# Nanobody variants against an acyl carrier protein

The target is acyl carrier protein from Ignavibacteriota.

Target sequence: MSEQKYSDLIRNFIVDNFLFGDDSQLKNDTPLFEKGIIDSTGVLELVSFIEENYKITILDDELVQDNFSSISSIEKFLQNKLNNKNS

Starting nanobody, numbered sequentially rather than by an antibody scheme: EVQLVESGGGLVQPGGSLRLSCAASGFTTRPLTYGWFRQAPGQEREFVALIRVSDGRTDYSDSAKGRFTISRDNAKNTVYLQMNSLKPEDTGVYFCAAELLIAATVSASLFKYWGQGTQVTVSS

The two are predicted to dock like this:
């Protein structure tokens, strides 16, 4: 699966659910927590979306804020999860 | 609705001890991190201690280390802060905080849920 496909799905979820469709200030390295774009409730919604769409399980010890601090961080985390599932 | 309610604050002499409690209720998803922060008048909230729910690991500020102990009852929605060897500089409002995720840093901005605070006064 291409890295761009994961980034597009994650970006669209964030824009639609937390930015009300306004992606004008959102970059891949935007600090999502510090900018108030996402909070821990929002991360759990994103996790449910990821688990359903990619058919993976995200473990409690993986629910670390650093894994969800930016689109880039989420993308790297998801890539690692999917590589382990496919391997 | 989520509530965090602190209790156990009060007036104590230097060298004394207090035990703070934080009763948590209304969470549909249990928090993975609890913490204690404190605020003196005119200051920002400062980190005191945190505990990770899943494994019980703790972290402390330099000023708390060796004197304060954060703990959680295993059956529980209650977090404690045992404060020993109290000093006048420990005076402030103590806040319980909770975060659904494992907190990446000790910054107050990364905790989503907050109590109203309990006053601790250490008079010389």
């Amino acid at each position: 699966m291409s890295e761009q496909k994961y980034s597009d799905l994650i970006r669209n979820f964030i824009v639609d659910n937390f930015l009300f469709g306004d992606d004008s200030q959102l970059k891949n390295d935007t600090p999502l927590f510090e900018k108030g774009i996402i909070d821990s409730t929002g991360v759990l919604e994103l996790v449910s979306f990821i688990e359903e769409n990619y058919k993976i399980t995200i473990l409690d010890d993986e629910l670390v804020q650093d894994n969800f601090s930016s689109i880039s961080s989420i993308e790297k985390f998801l890539q690692n999860k999917l590589n382990n599932k496919n391997s | 609705e989520v509530q965090l309610v602190e209790s156990g604050g009060g007036l104590v002499q230097p060298g004394g001890s207090l035990r703070l409690s934080c009763a948590a209720s209304g969470f549909t998803t249990r928090p993975l991190t609890y913490g204690w922060f404190r605020q003196a008048p005119g200051q920002e909230r400062e980190f005191v201690a945190l505990i990770r729910v899943s494994d019980g690991r703790t972290d402390y500020s330099d000023s708390a280390k060796g004197r304060f102990t954060i703990s959680r009852d295993n059956a529980k929605n209650t977090v404690y802060l045992q404060m020993n060897s109290l000093k006048p500089e420990d005076t402030g409002v103590y806040f319980c905080a909770a975060e659904l995720l494992i907190a990446a840093t000790v910054s107050a901005s990364l905790f989503k849920y907050w109590g109203q605070g309990t006053q601790v006064t250490v008079s010389s």

All structures, and the effect of every sequence change, are computed predictions rather than measurements.

## Candidate 1: Glu99Asp

The starting nanobody is the first baseline. Its Glu99, in CDR3, hydrogen-bonds to target Ser40 and Gln65. When introduced into this binder, Glu99Asp improves predicted binding and becomes part of the baseline.

Asp99 keeps the same partners with a side chain one methylene shorter. It may fit the gap better, or give up less flexibility to make those bonds.

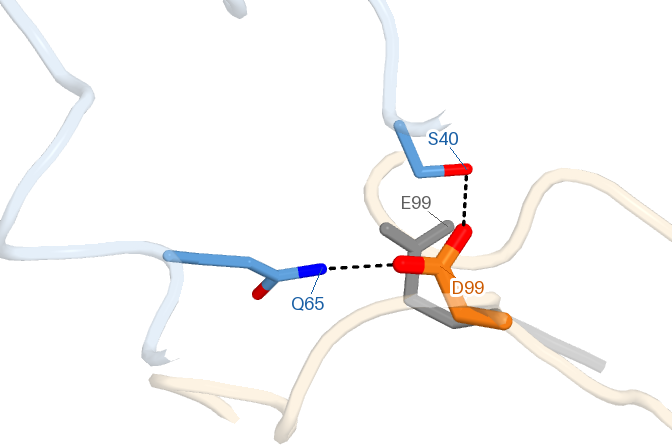
Glu99Asp beside target Ser40 and Gln65, with the old side chain in gray, the new one in orange and target residues in blue. Only one of the repeated predictions is pictured each time, with dashes for its possible hydrogen bonds; the text follows the consensus of the predictions, so the two can differ.

## Candidate 2: Lys112Arg

Lys112, in CDR3, lies against target Asp39, forms a salt bridge with it and hydrogen-bonds to target Thr41. With Lys112Arg, the binder is predicted to underperform the baseline, so lysine stays.

Arginine makes the same contacts, which leaves the loss unexplained. Its broad guanidinium group may simply be harder to accommodate.

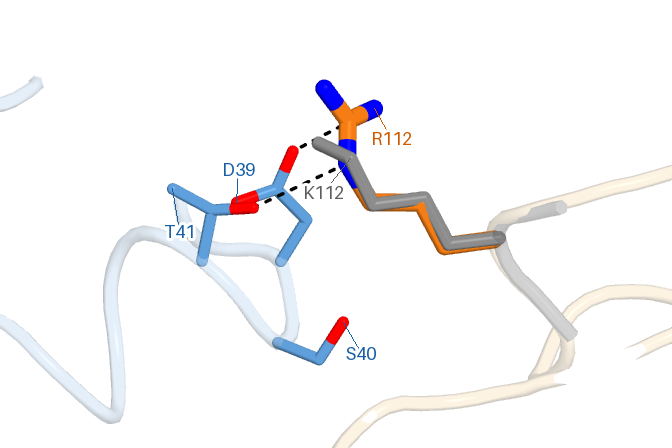
Lys112Arg with target Asp39, Ser40 and Thr41.

## Candidate 3: Ile102Gln

Ile102, in CDR3, rests against target Asp61, Leu63 and Val64, and its backbone hydrogen-bonds to the backbones of target Leu63 and Gln65. Here Ile102Gln lowers predicted binding and is dropped.

Glutamine retains the Val64 contact and the Leu63 backbone bond. New hydrogen bonds join it to the backbone of target Asp60, and binder Ser54 to target Asp61. However, binder positions 102 and 104 lose their backbone bonds to Gln65. The added polar contacts apparently cannot repay the lost packing and pairing.

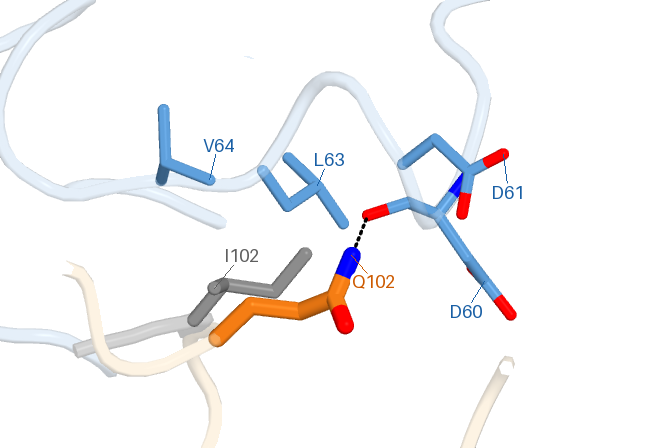
Ile102Gln with target Asp60, Asp61, Leu63 and Val64.

## Candidate 4: Thr105Ala

Thr105, in CDR3, only grazes target Gln65. Introducing Thr105Ala has essentially no effect on predicted binding, and the baseline keeps threonine.

Alanine brushes Gln65 just as lightly, suggesting that threonine's hydroxyl and methyl groups contribute little here.

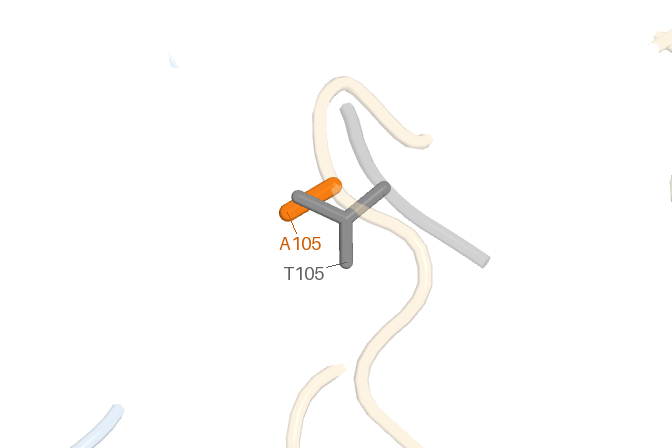
Thr105Ala, with no target residue close enough to be drawn.

## Candidate 5: Ala104Thr/Lys112Glu

In CDR3, Ala104 touches target Gln65 and Asp66 and makes a backbone hydrogen bond to Gln65, while Lys112 engages target Asp39 and Thr41. Assessed with Ala104Thr/Lys112Glu, the binder is expected to perform like the baseline, and neither swap is kept.

Thr104 holds the backbone bond, contacts target Val64 and Asp66, and hydrogen-bonds to Asp66. Glu112 trades the salt bridge for a negative charge near Asp39, but hydrogen-bonds to Thr41 and to the target backbone at Ser40 and Thr41. The new bonds may offset the repulsion, though the swaps' separate effects are unknown.

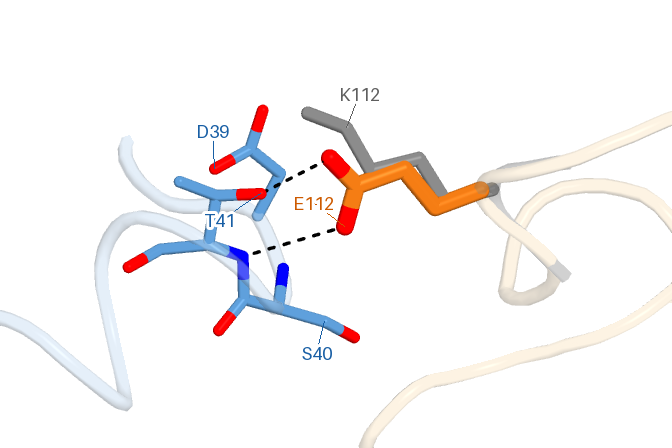
The Lys112Glu swap with target Asp39, Ser40 and Thr41.

## Candidate 6: Leu100Val

Leu100, in CDR3, sits against target Ser40 and Leu44. Here Leu100Val reduces modelled binding, so leucine remains.

Valine still touches both helix residues. Being shorter and branched closer to the backbone, it probably fills the space less well.

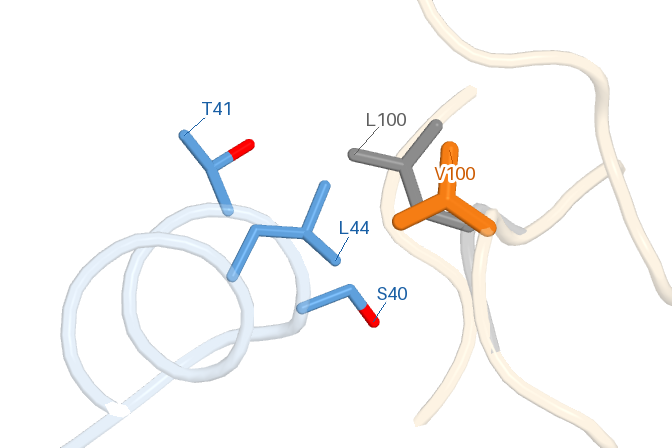
Leu100Val with target Ser40, Thr41 and Leu44.

## Candidate 7: Leu101Tyr/Leu110His

Leu101 nestles among target Phe33, Ser40, Val43, Leu63 and Gln65. Leu110, also in CDR3, contacts Phe33 and Gln65 and makes a backbone hydrogen bond to the latter. When introduced together, Leu101Tyr/Leu110His severely impair predicted binding, and both are discarded.

The complex cannot be modelled reliably, so the new contacts are unknown. Tyrosine may be too large for this mostly nonpolar site, and histidine may be too polar beside Phe33. Either swap, or both, could be responsible.

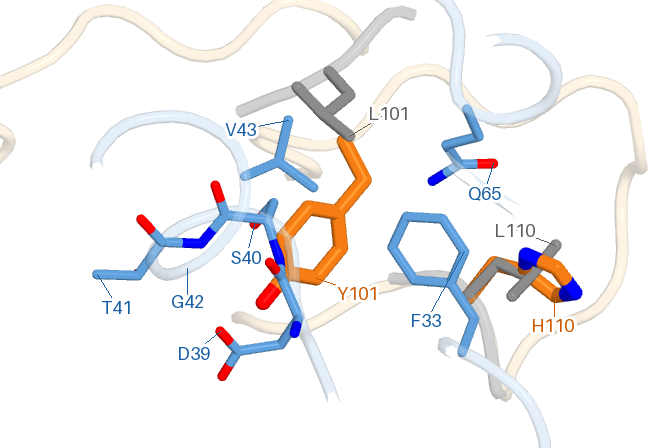
Leu101Tyr/Leu110His laid onto the earlier design's pose, with target Phe33, Asp39, Ser40, Thr41, Gly42, Val43 and Gln65.

## Candidate 8: Leu32Met/Ile102Phe

Leu32, in CDR1, leans on target Asp60 and Leu63, while binder Ile102 covers target Asp61, Leu63 and Val64. With Leu32Met/Ile102Phe, the binder is predicted to fall far below the baseline, which stays unchanged.

No trustworthy binding arrangement emerges. Both replacements are hydrophobic, so shape or size probably matters around Leu63, but the blame cannot be assigned to either alone.

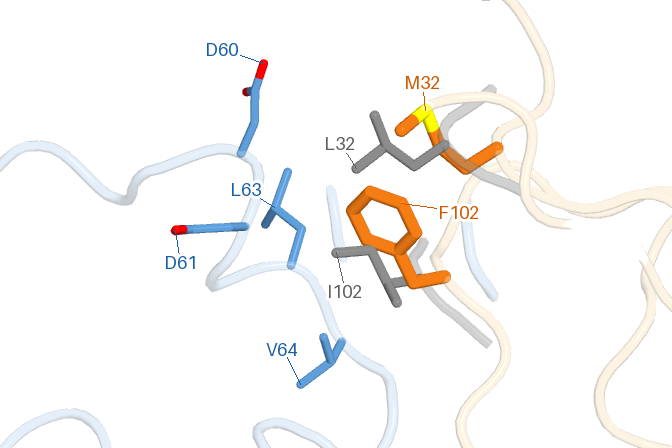
Leu32Met/Ile102Phe with target Asp60, Asp61, Leu63 and Val64.

## Candidate 9: Lys112Ser

Binder Lys112 supplies the salt bridge to target Asp39 and a hydrogen bond to target Thr41. Here Lys112Ser lowers computed binding and is not retained.

Serine loses those contacts and merely skims target Ser40. It is probably too short to reach the polar groups that lysine engages.

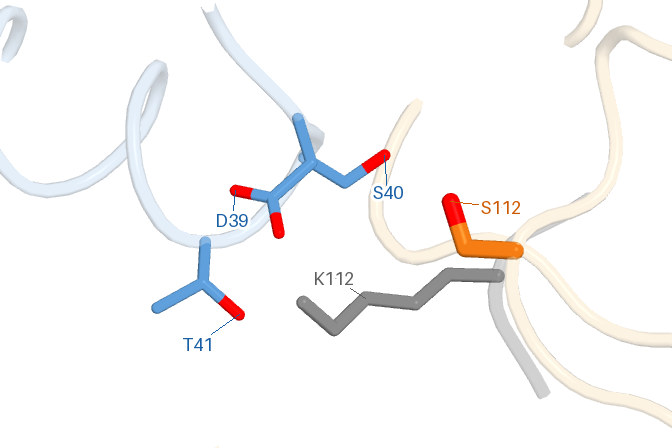
Lys112Ser with target Asp39, Ser40 and Thr41.

## Candidate 10: Ile102Leu/Ala104Glu

Binder Ile102 lies along target Asp61, Leu63 and Val64, and binder Ala104 along target Gln65 and Asp66. Introducing Ile102Leu/Ala104Glu weakens predicted binding, so the baseline stands.

Leu102 keeps Asp61, Val64 and the backbone bond to Leu63, but no longer packs against Leu63. Glu104 touches Val64 and brings a negative charge close to Asp66. Hydrogen bonds to Gln65 disappear from binder positions 99, 102, 104 and 110. Repulsion and altered packing could each be disturbing the loop.

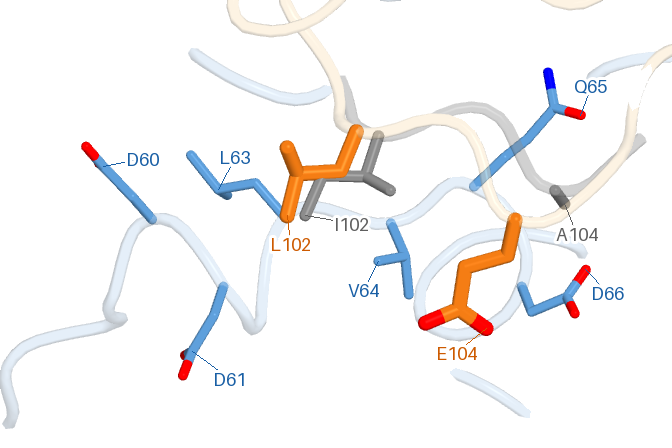
Ile102Leu/Ala104Glu with target Asp60, Asp61, Leu63, Val64, Gln65 and Asp66.

## Candidate 11: Leu32Ile

Binder Leu32 contacts target Asp60 and Leu63. Assessed with Leu32Ile alone, the binder is predicted to underperform the baseline by a wide margin, and leucine stays.

The variant cannot be placed on the target with confidence. Since isoleucine has the same size and similar hydrophobicity, its branching is the likely problem, either against the target or within the nanobody's own loops.

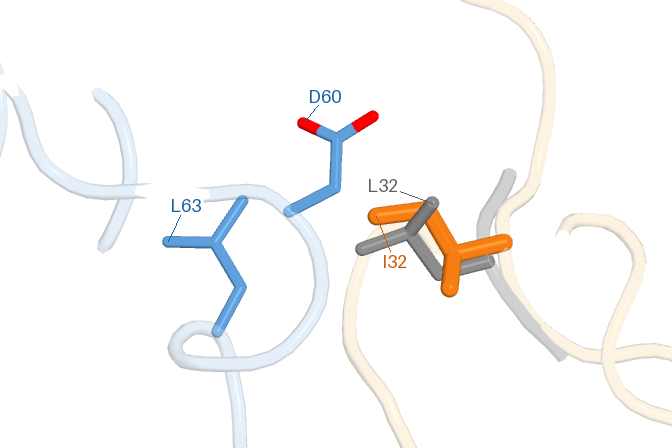
Leu32Ile with target Asp60 and Leu63.

## Candidate 12: Leu100Thr

Binder Leu100 covers Ser40 and Leu44 on a target helix. Here Leu100Thr sharply lowers predicted binding and is rejected.

There is no dependable structure to inspect. Threonine resembles valine in shape yet fares worse, suggesting that a hydroxyl near Leu44 adds a penalty beyond the shorter reach.

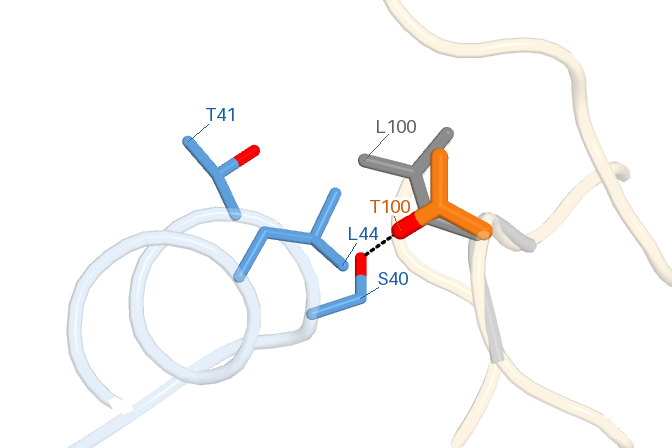
Leu100Thr with target Ser40, Thr41 and Leu44.

## Candidate 13: Leu100Phe

This swap puts an aromatic ring where binder Leu100 meets target Ser40 and Leu44. When introduced, Leu100Phe greatly impairs modelled binding, so it is not carried forward.

The binding geometry is again uncertain, but the ring may crowd the helix. Together with valine and threonine, it points to a site that prefers leucine's particular size and shape.

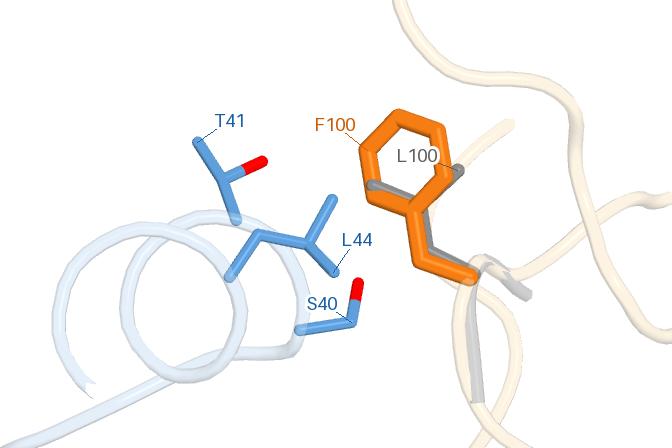
Leu100Phe with target Ser40, Thr41 and Leu44.

## Candidate 14: Ile102Tyr/Lys112Asn

Binder Ile102 packs and pairs backbones with the target around Leu63, while binder Lys112 bonds to target Asp39 and Thr41. With Ile102Tyr/Lys112Asn, the binder is expected to perform far worse than the baseline, and neither swap is adopted.

The prediction is too uncertain to give contacts. Tyrosine may be too bulky, and asparagine cannot form the salt bridge. Both positions have been sensitive to single swaps, so both may contribute.

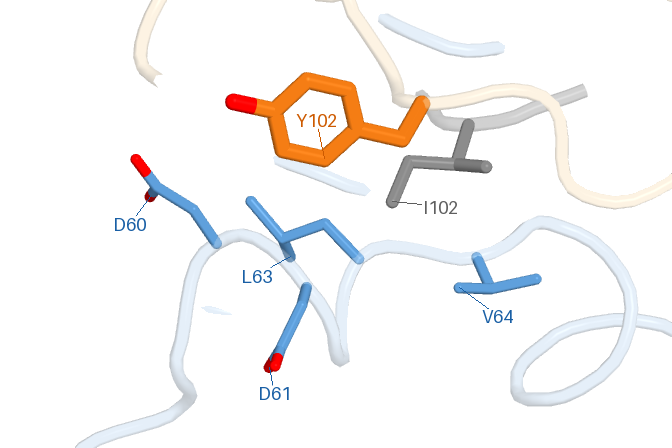
The Ile102Tyr swap with target Asp60, Asp61, Leu63 and Val64.

## Candidate 15: Ser54Val

Ser54, in CDR2, has no consistent contact with the target. Here Ser54Val raises predicted binding and joins Glu99Asp in the baseline.

Val54 settles against target Asp60 and Asp61. Even charged residues offer backbone and methylene surface for packing, and valine probably uses it to extend the patch that binder Leu32 and Ile102 already cover.

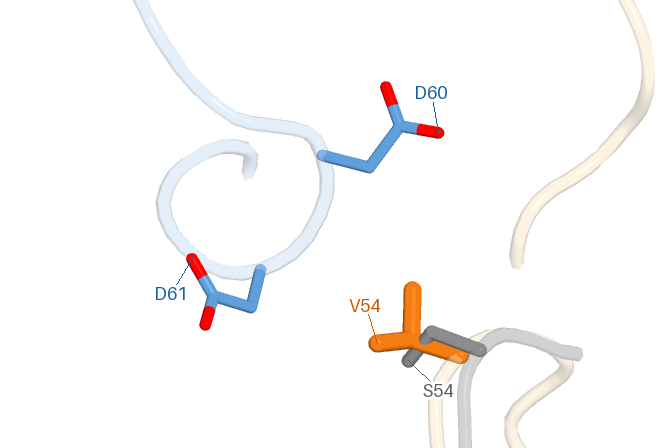
Ser54Val with target Asp60 and Asp61.

## Candidate 16: Ile102Met

In the updated baseline, Ile102 still contacts target Asp61, Leu63 and Val64, with backbone bonds to Leu63 and Gln65. Introducing Ile102Met impairs predicted binding, so isoleucine is kept.

Methionine holds Asp61, Val64 and the Leu63 backbone bond, but loses the Leu63 packing and the Gln65 bond. Binder Lys112 also loses its packing against target Asp39. Glutamine and leucine showed the same Leu63 and Gln65 losses, suggesting that isoleucine's beta branch helps hold this stretch in an extended, paired shape.

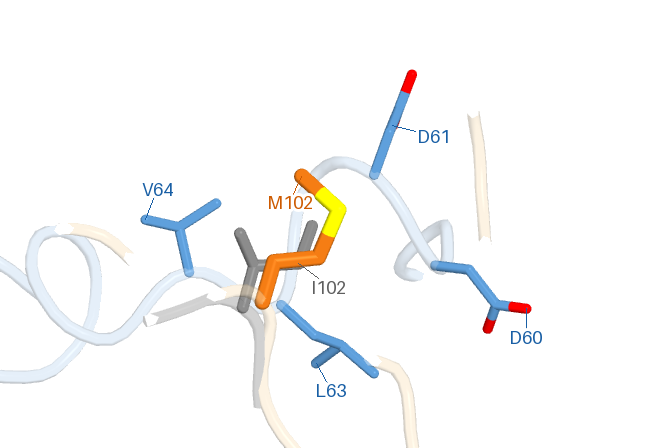
Ile102Met with target Asp60, Asp61, Leu63 and Val64.

## Candidate 17: Ala103Leu/Ala104Thr

In CDR3, Ala103 scarcely reaches target Gln65, while Ala104 makes a backbone hydrogen bond to it and touches target Asp66. Assessed with Ala103Leu/Ala104Thr, the binder is predicted to outperform the baseline, and both swaps are kept.

Leu103 now lies against Gln65, and Thr104 both touches and hydrogen-bonds to Asp66. These gains apparently outweigh the loss of hydrogen bonds to Gln65 from binder positions 99, 104 and 110, and to target Thr41 from binder Lys112. Neither swap is tested alone, so the credit belongs to the pair.

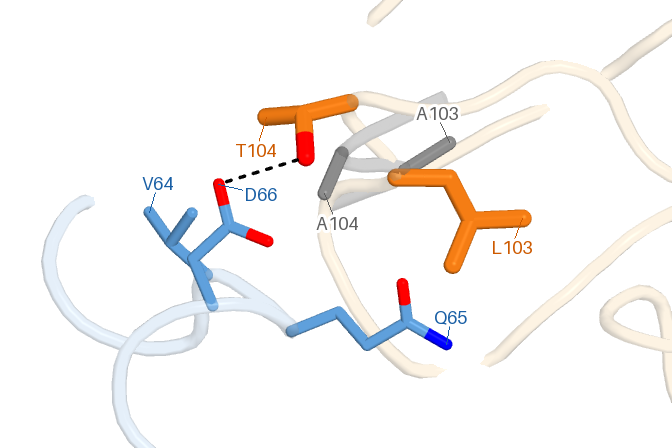
Ala103Leu/Ala104Thr with target Val64, Gln65 and Asp66.

## Glu99Asp/Ser54Val/Ala103Leu/Ala104Thr together

Candidate 17 is the best design overall. Its predicted binding is far better than that of the starting nanobody, and its interface is modelled with confidence.

Its sequence: EVQLVESGGGLVQPGGSLRLSCAASGFTTRPLTYGWFRQAPGQEREFVALIRVVDGRTDYSDSAKGRFTISRDNAKNTVYLQMNSLKPEDTGVYFCAADLLILTTVSASLFKYWGQGTQVTVSS

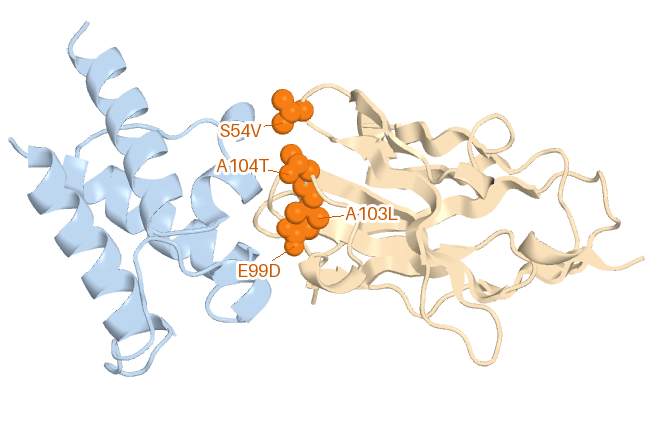
The whole final complex, with the target in pale blue, the binder in pale orange and side chains that differ from the start as orange spheres.

## What this target wants from a binder

The predictions favor a closely fitted aliphatic core. Binder Leu100 covers target Ser40 and Leu44, binder Leu101 sits among target Phe33, Val43 and Leu63, and binder Leu32 meets target Asp60 and Leu63. Binder Ile102 combines side-chain packing with backbone pairing to target Leu63 and Gln65. Single swaps support keeping Leu32, Leu100 and Ile102, whereas the case for Leu101 and Leu110 rests on their contacts and a joint swap.

Around that core, the predictions favor aspartate at binder position 99 for target Ser40, valine at 54 against target Asp60 and Asp61, and leucine at 103 with threonine at 104 for target Gln65 and Asp66. Lysine at 112 suits target Asp39 better than arginine or serine, although glutamate is tolerated alongside binder Thr104. Binder Thr29 touches target Leu44 and binder Arg30 forms a salt bridge with target Asp60, but neither is varied. Binder position 105 accepts alanine about as well as threonine.

The predictions argue against treating hydrophobic residues as interchangeable, since even moving a branch at binder position 32 is very costly. They also disfavor polar side chains at 100 and 102, and possibly an acid at 104 beside target Asp66. Aromatic rings at binder positions 100 to 102 look especially risky: every candidate carrying one fares far worse, though only Leu100Phe isolates the effect.